# Designing a minibinder against NusB

The target is transcription antitermination factor NusB from a Clostridiales bacterium: MRSAAREVVFKYIFSRNFNGEDPALYRSLCEEFKLKGDSKIFADKLLKTVISHNDEILKEIESLVVGYKLDRIYNADRCLLVMAIAELKYMDTPVAVVIDEAVVLAGTYSTDKSVDFVNGVLAKYAADLKCTK

The starting design is a 70-residue helical minibinder: SEEREELLVEATEVGMRYARAMRRAGIPPEQSEELLRAQVDEARRLAEEEGIDFDEALAEKFRAGIEAIQ

Structure prediction before any mutation:
Amino acid sequence: MRSAAREVVFKYIFSRNFNGEDPALYRSLCEEFKLKGDSKIFADKLLKTVISHNDEILKEIESLVVGYKLDRIYNADRCLLVMAIAELKYMDTPVAVVIDEAVVLAGTYSTDKSVDFVNGVLAKYAADLKCTK
Amino acid sequence: SEEREELLVEATEVGMRYARAMRRAGIPPEQSEELLRAQVDEARRLAEEEGIDFDEALAEKFRAGIEAIQ
């Protein structure tokens, strides 16, 4: 399923932030989560989108969260925001699905404060995107 | 190999637990990131100097970090 694909991409980009590119890790995560067929295609596309647009999305996050520097955002939250925005901006997943999936991952892998923060930023981003899309 | 693949995934998952533990302990985001990177650097040094598998060393460093907080 696509939830598993997002979980794989999230874990990979989390590691990438402090450990660099590691294609073997990505393959291992895909195998662990048994990503096959459409789920694997979705994960690959999501990861490619994240990597291709990472710097652009980080700049958008900085301007969206006034008074917040990127170094004031925890790595897990930053990864979830980048992944979700990449999906919202460049893929055709419904907004509600993207936000719900990111909130679930925040609750699973981070904290209740992460859930509130991620939800709030994504809701604001999605509202702004609707005005320009 | 399957064992190596399990070590890669395990090191990542323990790193995520370490990050969460630091956040719950109130460690600020910039310091949390510095600590994560420091453990990666130390694991790399151990792999080079002692011939230990990097991902095994990394998982051990993250586990030690979690224990130090708790």
């Amino acid at each position: 399923m696509r939830s598993a694909a997002r979980e794989v991409v999230f874990k990979y980009i989390f590691s990438r932030n402090f450990n660099g590119e590691d294609p073997a890790l990505y393959r291992s995560l895909c195998e662990e989560f048994k990503l096959k067929g459409d789920s694997k295609i979705f994960a690959d596309k999501l990861l490619k989108t994240v990597i291709s647009h990472n710097d652009e999305i980080l700049k958008e996050i900085e301007s969206l969260v006034v008074g917040y520097k990127l170094d004031r955002i925890y790595n897990a939250d930053r990864c979830l925001l980048v992944m979700a925005i990449a999906e919202l901006k460049y893929m055709d997943t419904p907004v509600a699905v993207v936000i719900d999936e990111a909130v679930v991952l925040a609750g699973t892998y981070s904290t209740d404060k992460s859930v509130d923060f991620v939800n709030g930023v994504l809701a604001k981003y999605a509202a702004d995107l609707k005005c320009t899309k | 190999s399957e064992e190596r693949e399990e070590l890669l995934v395990e090191a990542t998952e323990v790193g995520m637990r370490y990050a969460r533990a630091m956040r719950r302990a109130g460690i600020p985001p910039e310091q949390s990131e510095e600590l994560l990177r420091a453990q990666v650097d130390e694991a790399r040094r151990l792999a080079e100097e002692e011939g230990i598998d990097f991902d095994e060393a990394l998982a051990e460093k993250f586990r030690a970090g979690i224990e130090a907080i708790q």

The target's site is mostly helical. Phe10, Phe14, Phe18, Tyr74 and Tyr109 offer aromatic surface, bordered by charged residues such as Lys11, Glu31, Asp77 and Arg78. All structures and binding effects described here come from computational prediction, not laboratory tests.

Mutations are always in the binder. Each mutant is made from, and compared with, the baseline: the best design so far.

## 1. G15P, R37K, F54L

Binder Gly15 grazes target Phe14, Arg37 hydrogen-bonds to the backbone of target Asn17 and touches Phe18, and Phe54 meets target Asn19. The modelled interface deteriorates sharply. Lys37 keeps only the Phe18 contact, and Leu54 has no steady partner. Proline within helix 1 probably disrupts backbone hydrogen bonding, although no mutation is isolated.

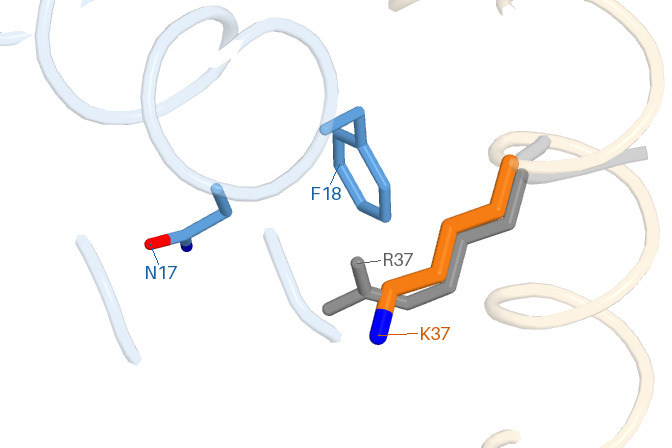
R37K beside target Asn17 and Phe18, with the old side chain gray, the new one orange and target residues blue. In every panel, a dashed line is a polar contact in that particular model; some don't hold up in repeat predictions, and the text doesn't count them.

## 2. P29K

Binder Pro29, at the start of helix 2, rests against target Arg72, Ile73 and Tyr74. The predicted loss is large, and the binder can no longer be placed reliably. Proline's rigid ring may hold this corner in shape.

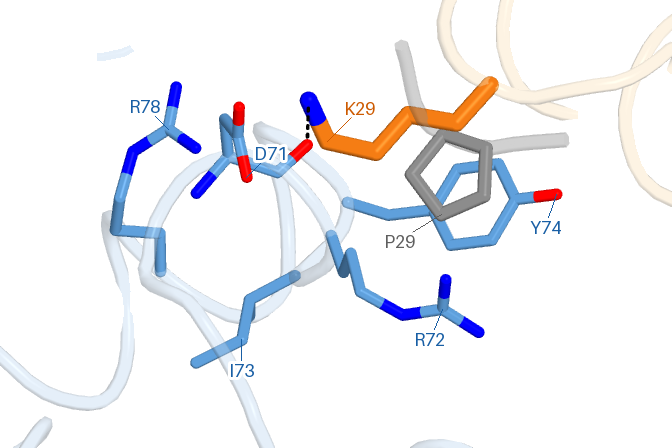
P29K with target Asp71, Arg72, Ile73, Tyr74 and Arg78.

## 3. E5R

Binder Glu5, in helix 1, touches target Ser28 and lies near the like-charged Glu31. The mutation is expected to help. Arg5 keeps the Ser28 contact and forms a salt bridge with target Glu32, plausibly turning repulsion into attraction. This mutant becomes the baseline.

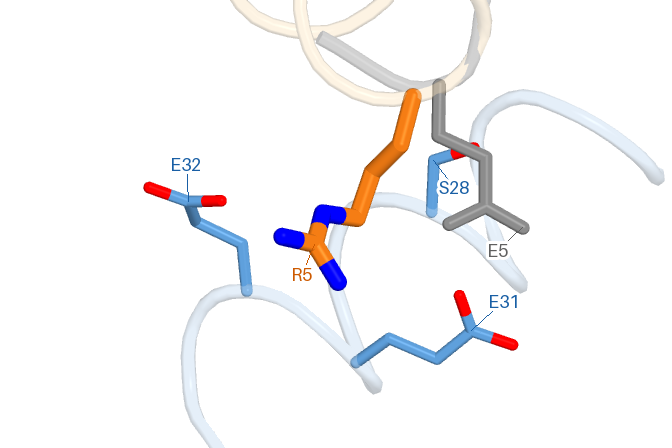
E5R with target Ser28, Glu31 and Glu32.

## 4. L8R

One turn along, binder Leu8 lies against target Ala24, Leu25 and Ser28. Predicted binding is essentially unchanged. Arg8 preserves these contacts, presumably through its long aliphatic stem, and hydrogen-bonds to Ser28, while binder Arg5 switches its salt bridge to target Glu31. The baseline stays.

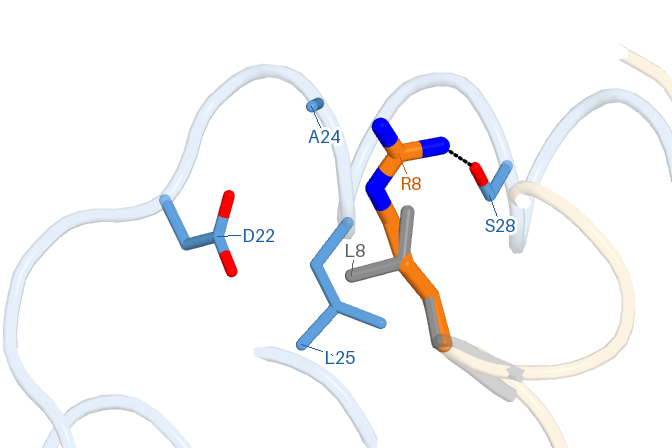
L8R with target Asp22, Ala24, Leu25 and Ser28.

## 5. L8K, E13Y, F62Y

Binder Leu8 contacts target Ala24, Leu25 and Ser28, Glu13 pairs with target Lys11, and Phe62, in helix 3, touches target Phe18. The modelled interface holds level, so the baseline remains. Lys8 gains a salt bridge to target Asp22, but neither tyrosine finds a steady partner. The changes may offset each other, or may simply matter little.

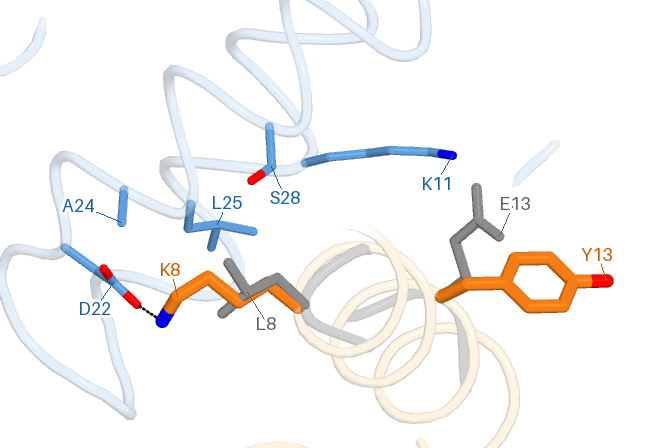
L8K and E13Y with target Lys11, Asp22, Ala24, Leu25 and Ser28.

## 6. R5Q, P28F, P29V

Binder Arg5 pairs with target Glu32, the loop residue Pro28 brushes target Tyr74, and Pro29 meets target residues 72–74. These mutations are expected to hurt badly. The binder shifts, Gln5 lacks the salt bridge, and Phe28 makes no lasting contact. Val29 retains proline's partners, so lost backbone rigidity may contribute alongside the lost charge.

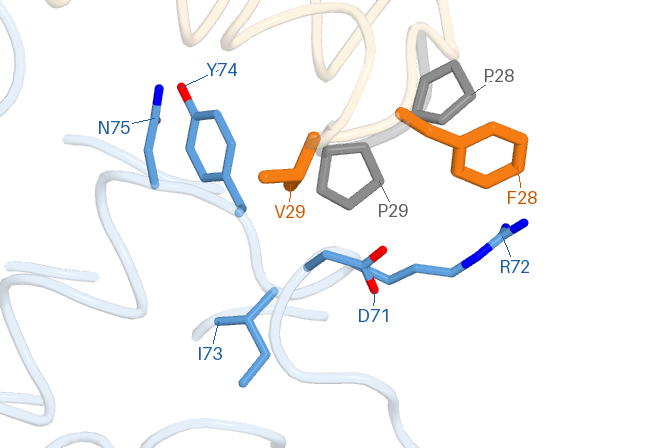
P29V and P28F with target Asp71, Arg72, Ile73, Tyr74 and Asn75.

## 7. R23Q

Binder Arg23, late in helix 1, forms a salt bridge with target Asp77 and touches Tyr74, Thr111 and Ser114. No clear gain or loss is predicted. Gln23 hydrogen-bonds to target Asp77, Ser110 and Ser114, which apparently compensates for the missing charge. The baseline keeps arginine.

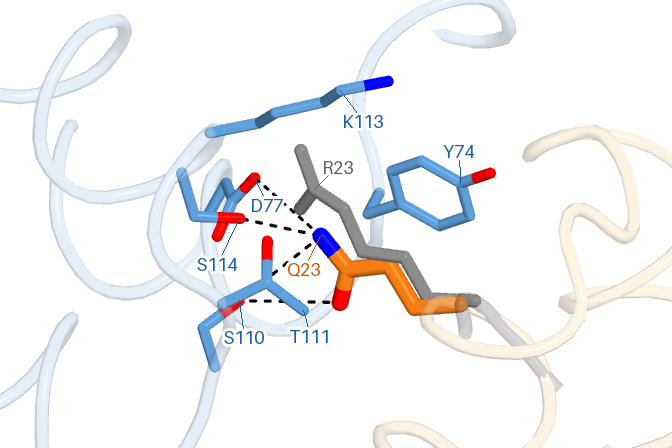
R23Q with target Tyr74, Asp77, Ser110, Thr111, Lys113 and Ser114.

## 8. E13Y, A19W, V40M

Binder Glu13 pairs with target Lys11, Ala19 sits against target Phe14, and Val40 touches target Phe18 and Asn19. A steep predicted loss follows, leaving the binding pose uncertain. Since mutant 5 tolerates E13Y, crowding by the larger Trp19 or Met40 is the likelier cause.

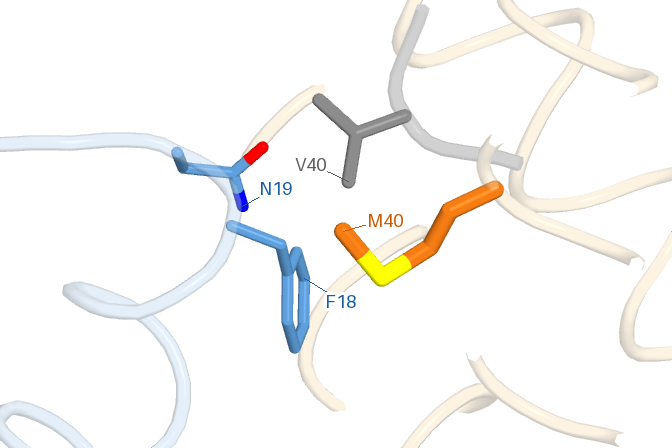
V40M with target Phe18 and Asn19.

## 9. L8R, M16L, E33D

Binder Leu8 meets target Ala24, Leu25 and Ser28. Met16 nestles among target Phe10, Lys11, Phe14 and Tyr109, and Glu33 pairs with target Arg78. The modelled interface improves, and all three mutations enter the baseline.

Arg8 again hydrogen-bonds to target Ser28, while Leu16 and Asp33 keep their predecessors' partners. Binder Arg5 loses its salt bridge and Arg37 its hydrogen bond, so contacts alone do not explain the gain. L8R is neutral by itself, which suggests that the less flexible side chains at 16 or 33, or the combination, are responsible.

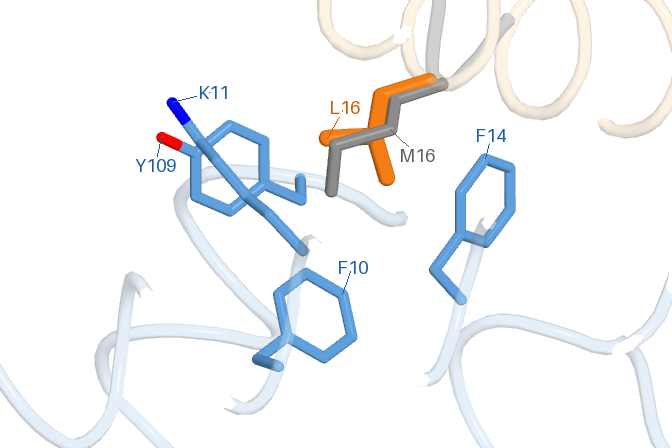
M16L with target Phe10, Lys11, Phe14 and Tyr109.

## 10. R23K, R24E, E30R

Binder Arg23 bonds to target Asp77, Ser110 and Ser114, Arg24 skims target Ser110 and Thr111, and Glu30 lies near the like-charged target Asp71. The prediction hardly moves, and the baseline stands. Lys23 keeps the bonds to Asp77 and Ser114, and Glu24 remains peripheral. Arg30 pairs with Asp71 but approaches the positive target Arg72, perhaps trading one repulsion for another.

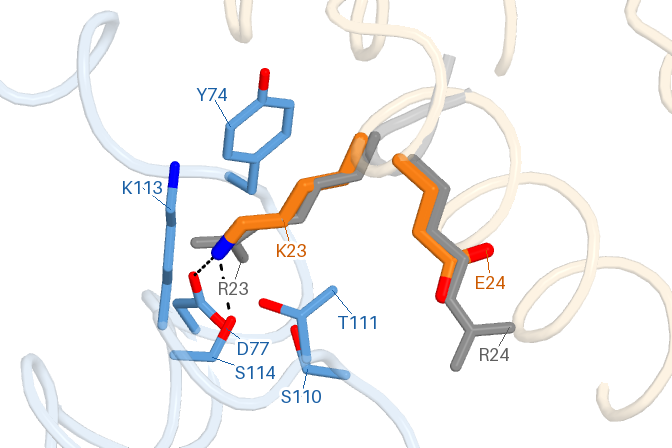
R23K and R24E with target Tyr74, Asp77, Ser110, Thr111, Lys113 and Ser114.

## 11. E13K

Binder Glu13 forms a salt bridge with target Lys11. Reversing its charge has no appreciable predicted effect. Lys13 has no steady partner, suggesting that the original pair contributes little, as is common near solvent. The baseline is retained.

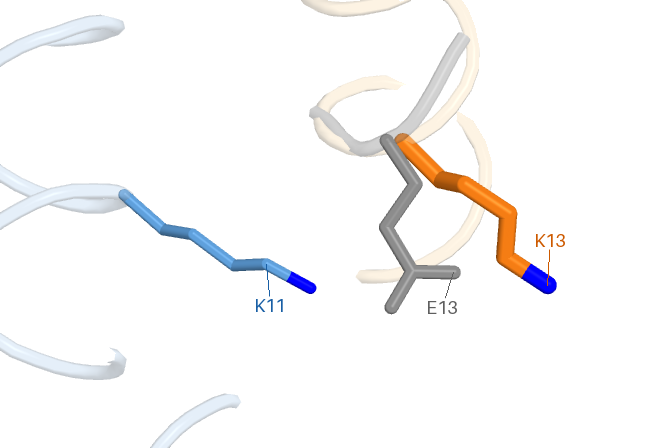
E13K with target Lys11.

## 12. G15P, E30D, D33L

Binder Gly15 lightly touches target Phe14, Glu30 neighbours target Asp71, and Asp33 pairs with target Arg78. The predicted loss is severe. Pro15 meets target Phe18, Asp30 pairs with target Arg72 while staying near Asp71, and Leu33 exchanges its salt bridge for contact with target Asn75. As in mutant 1, proline may distort helix 1, though the lost bridge could also matter.

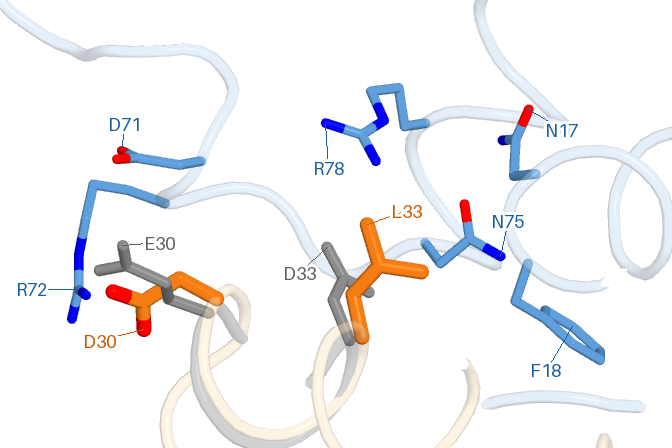
D33L and E30D with target Asn17, Phe18, Asp71, Arg72, Asn75 and Arg78.

## 13. T12V

Binder Thr12, in helix 1, touches target Lys11. The mutation is expected neither to help nor to hurt. Val12, similar in shape, keeps that contact and also reaches target Leu25, so threonine's hydroxyl seems dispensable. The baseline does not change.

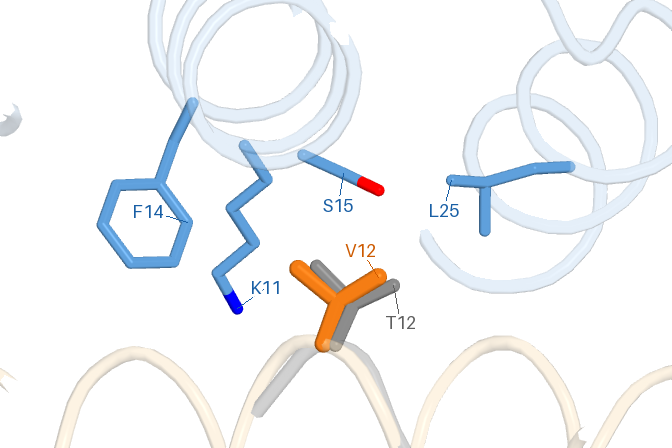
T12V with target Lys11, Phe14, Ser15 and Leu25.

## 14. L16I, P29K, F62V

Binder Leu16 sits among target Phe10, Lys11, Phe14 and Tyr109, Pro29 meets target residues 72–74, and Phe62 touches target Phe18. The modelled interface deteriorates greatly. Ile16 loses Phe10, and Val62 loses Phe18. Lys29 hydrogen-bonds to the backbone of target Asp71 but nears the positive Arg78. P29K is damaging alone in mutant 2 and may suffice here.

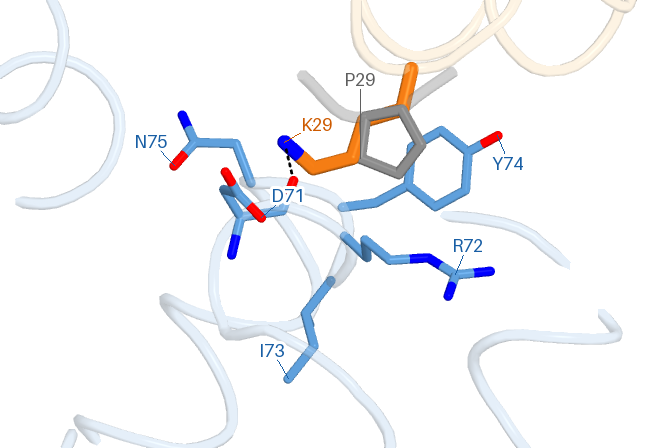
P29K with target Asp71, Arg72, Ile73, Tyr74 and Asn75.

## 15. E13R, L16Y, P28G

Binder Glu13 pairs with target Lys11, Leu16 occupies the aromatic patch, and Pro28 grazes target Tyr74. Together the mutations are expected to hurt substantially. Arg13 only brushes target Glu32, Tyr16 hydrogen-bonds to target Lys11 but loses Phe10, and Gly28 still skims Tyr74. Because position 13 tolerates lysine, a poor fit at 16 or a loosened loop seems more likely to blame.

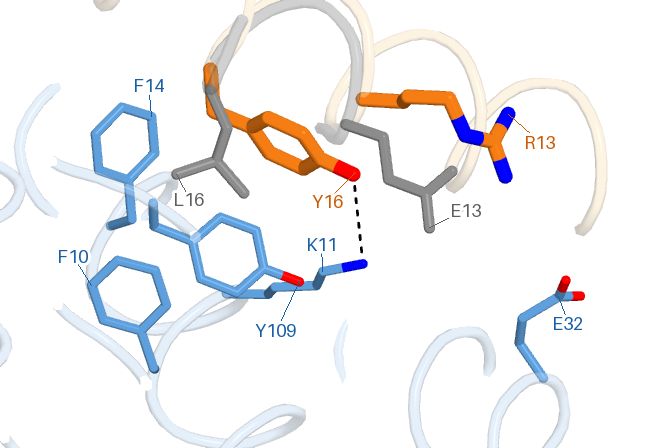
L16Y and E13R with target Phe10, Lys11, Phe14, Glu32 and Tyr109.

## 16. P28I

Binder Pro28 makes only glancing contact with target Tyr74. Replacing it brings a large predicted loss, with no dependable pose. So slight a contact cannot readily explain this. Proline more likely shapes the loop that presents its neighbours to the target.

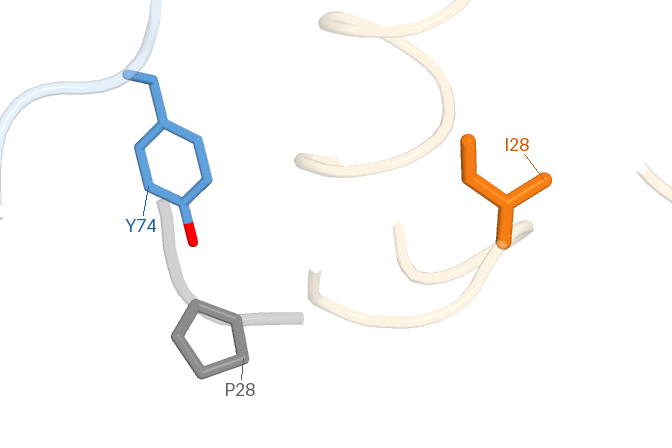
P28I laid onto the baseline's pose, with target Tyr74.

## What this target wants from a binder

The best design is mutant 9, which carries E5R, L8R, M16L and E33D. It is predicted to bind better than the starting design, with a confidently modelled interface: SEERRELRVEATEVGLRYARAMRRAGIPPEQSDELLRAQVDEARRLAEEEGIDFDEALAEKFRAGIEAIQ

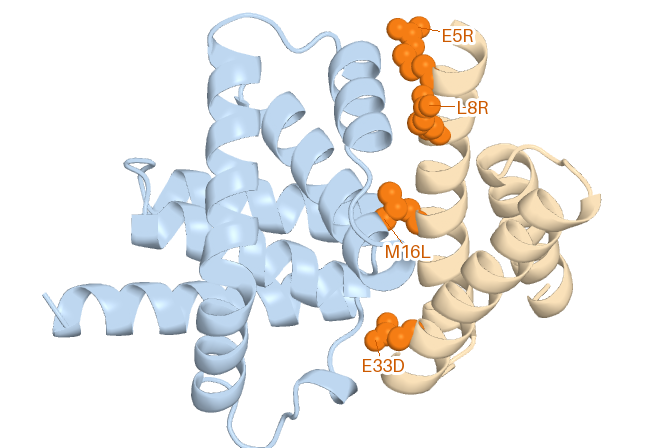
The final complex, with the target pale blue, the binder pale orange and side chains that differ from the start as orange spheres.

The predictions favor a hydrophobic centre. Binder Leu16 and the small Ala19 meet the patch around target Phe14, while Leu36, Val40 and Phe62 cover target Phe18. Isoleucine and tyrosine at 16 both lose target Phe10, though neither is tested alone.

Around this centre, the predictions favor arginine at binder position 5, facing target Glu31 and Glu32, and a hydrogen-bond donor at 23, near target Asp77. An acid at 33, opposite target Arg78, is present in every baseline. Positions 8, 12, 13 and 30 appear more permissive.

Backbone shape seems as important as contacts. The predictions favor keeping binder Pro28 and Pro29 beside target Tyr74, since replacing either alone causes a large computed loss. On less direct evidence, they argue against proline at 15 and added bulk at 19 or 40.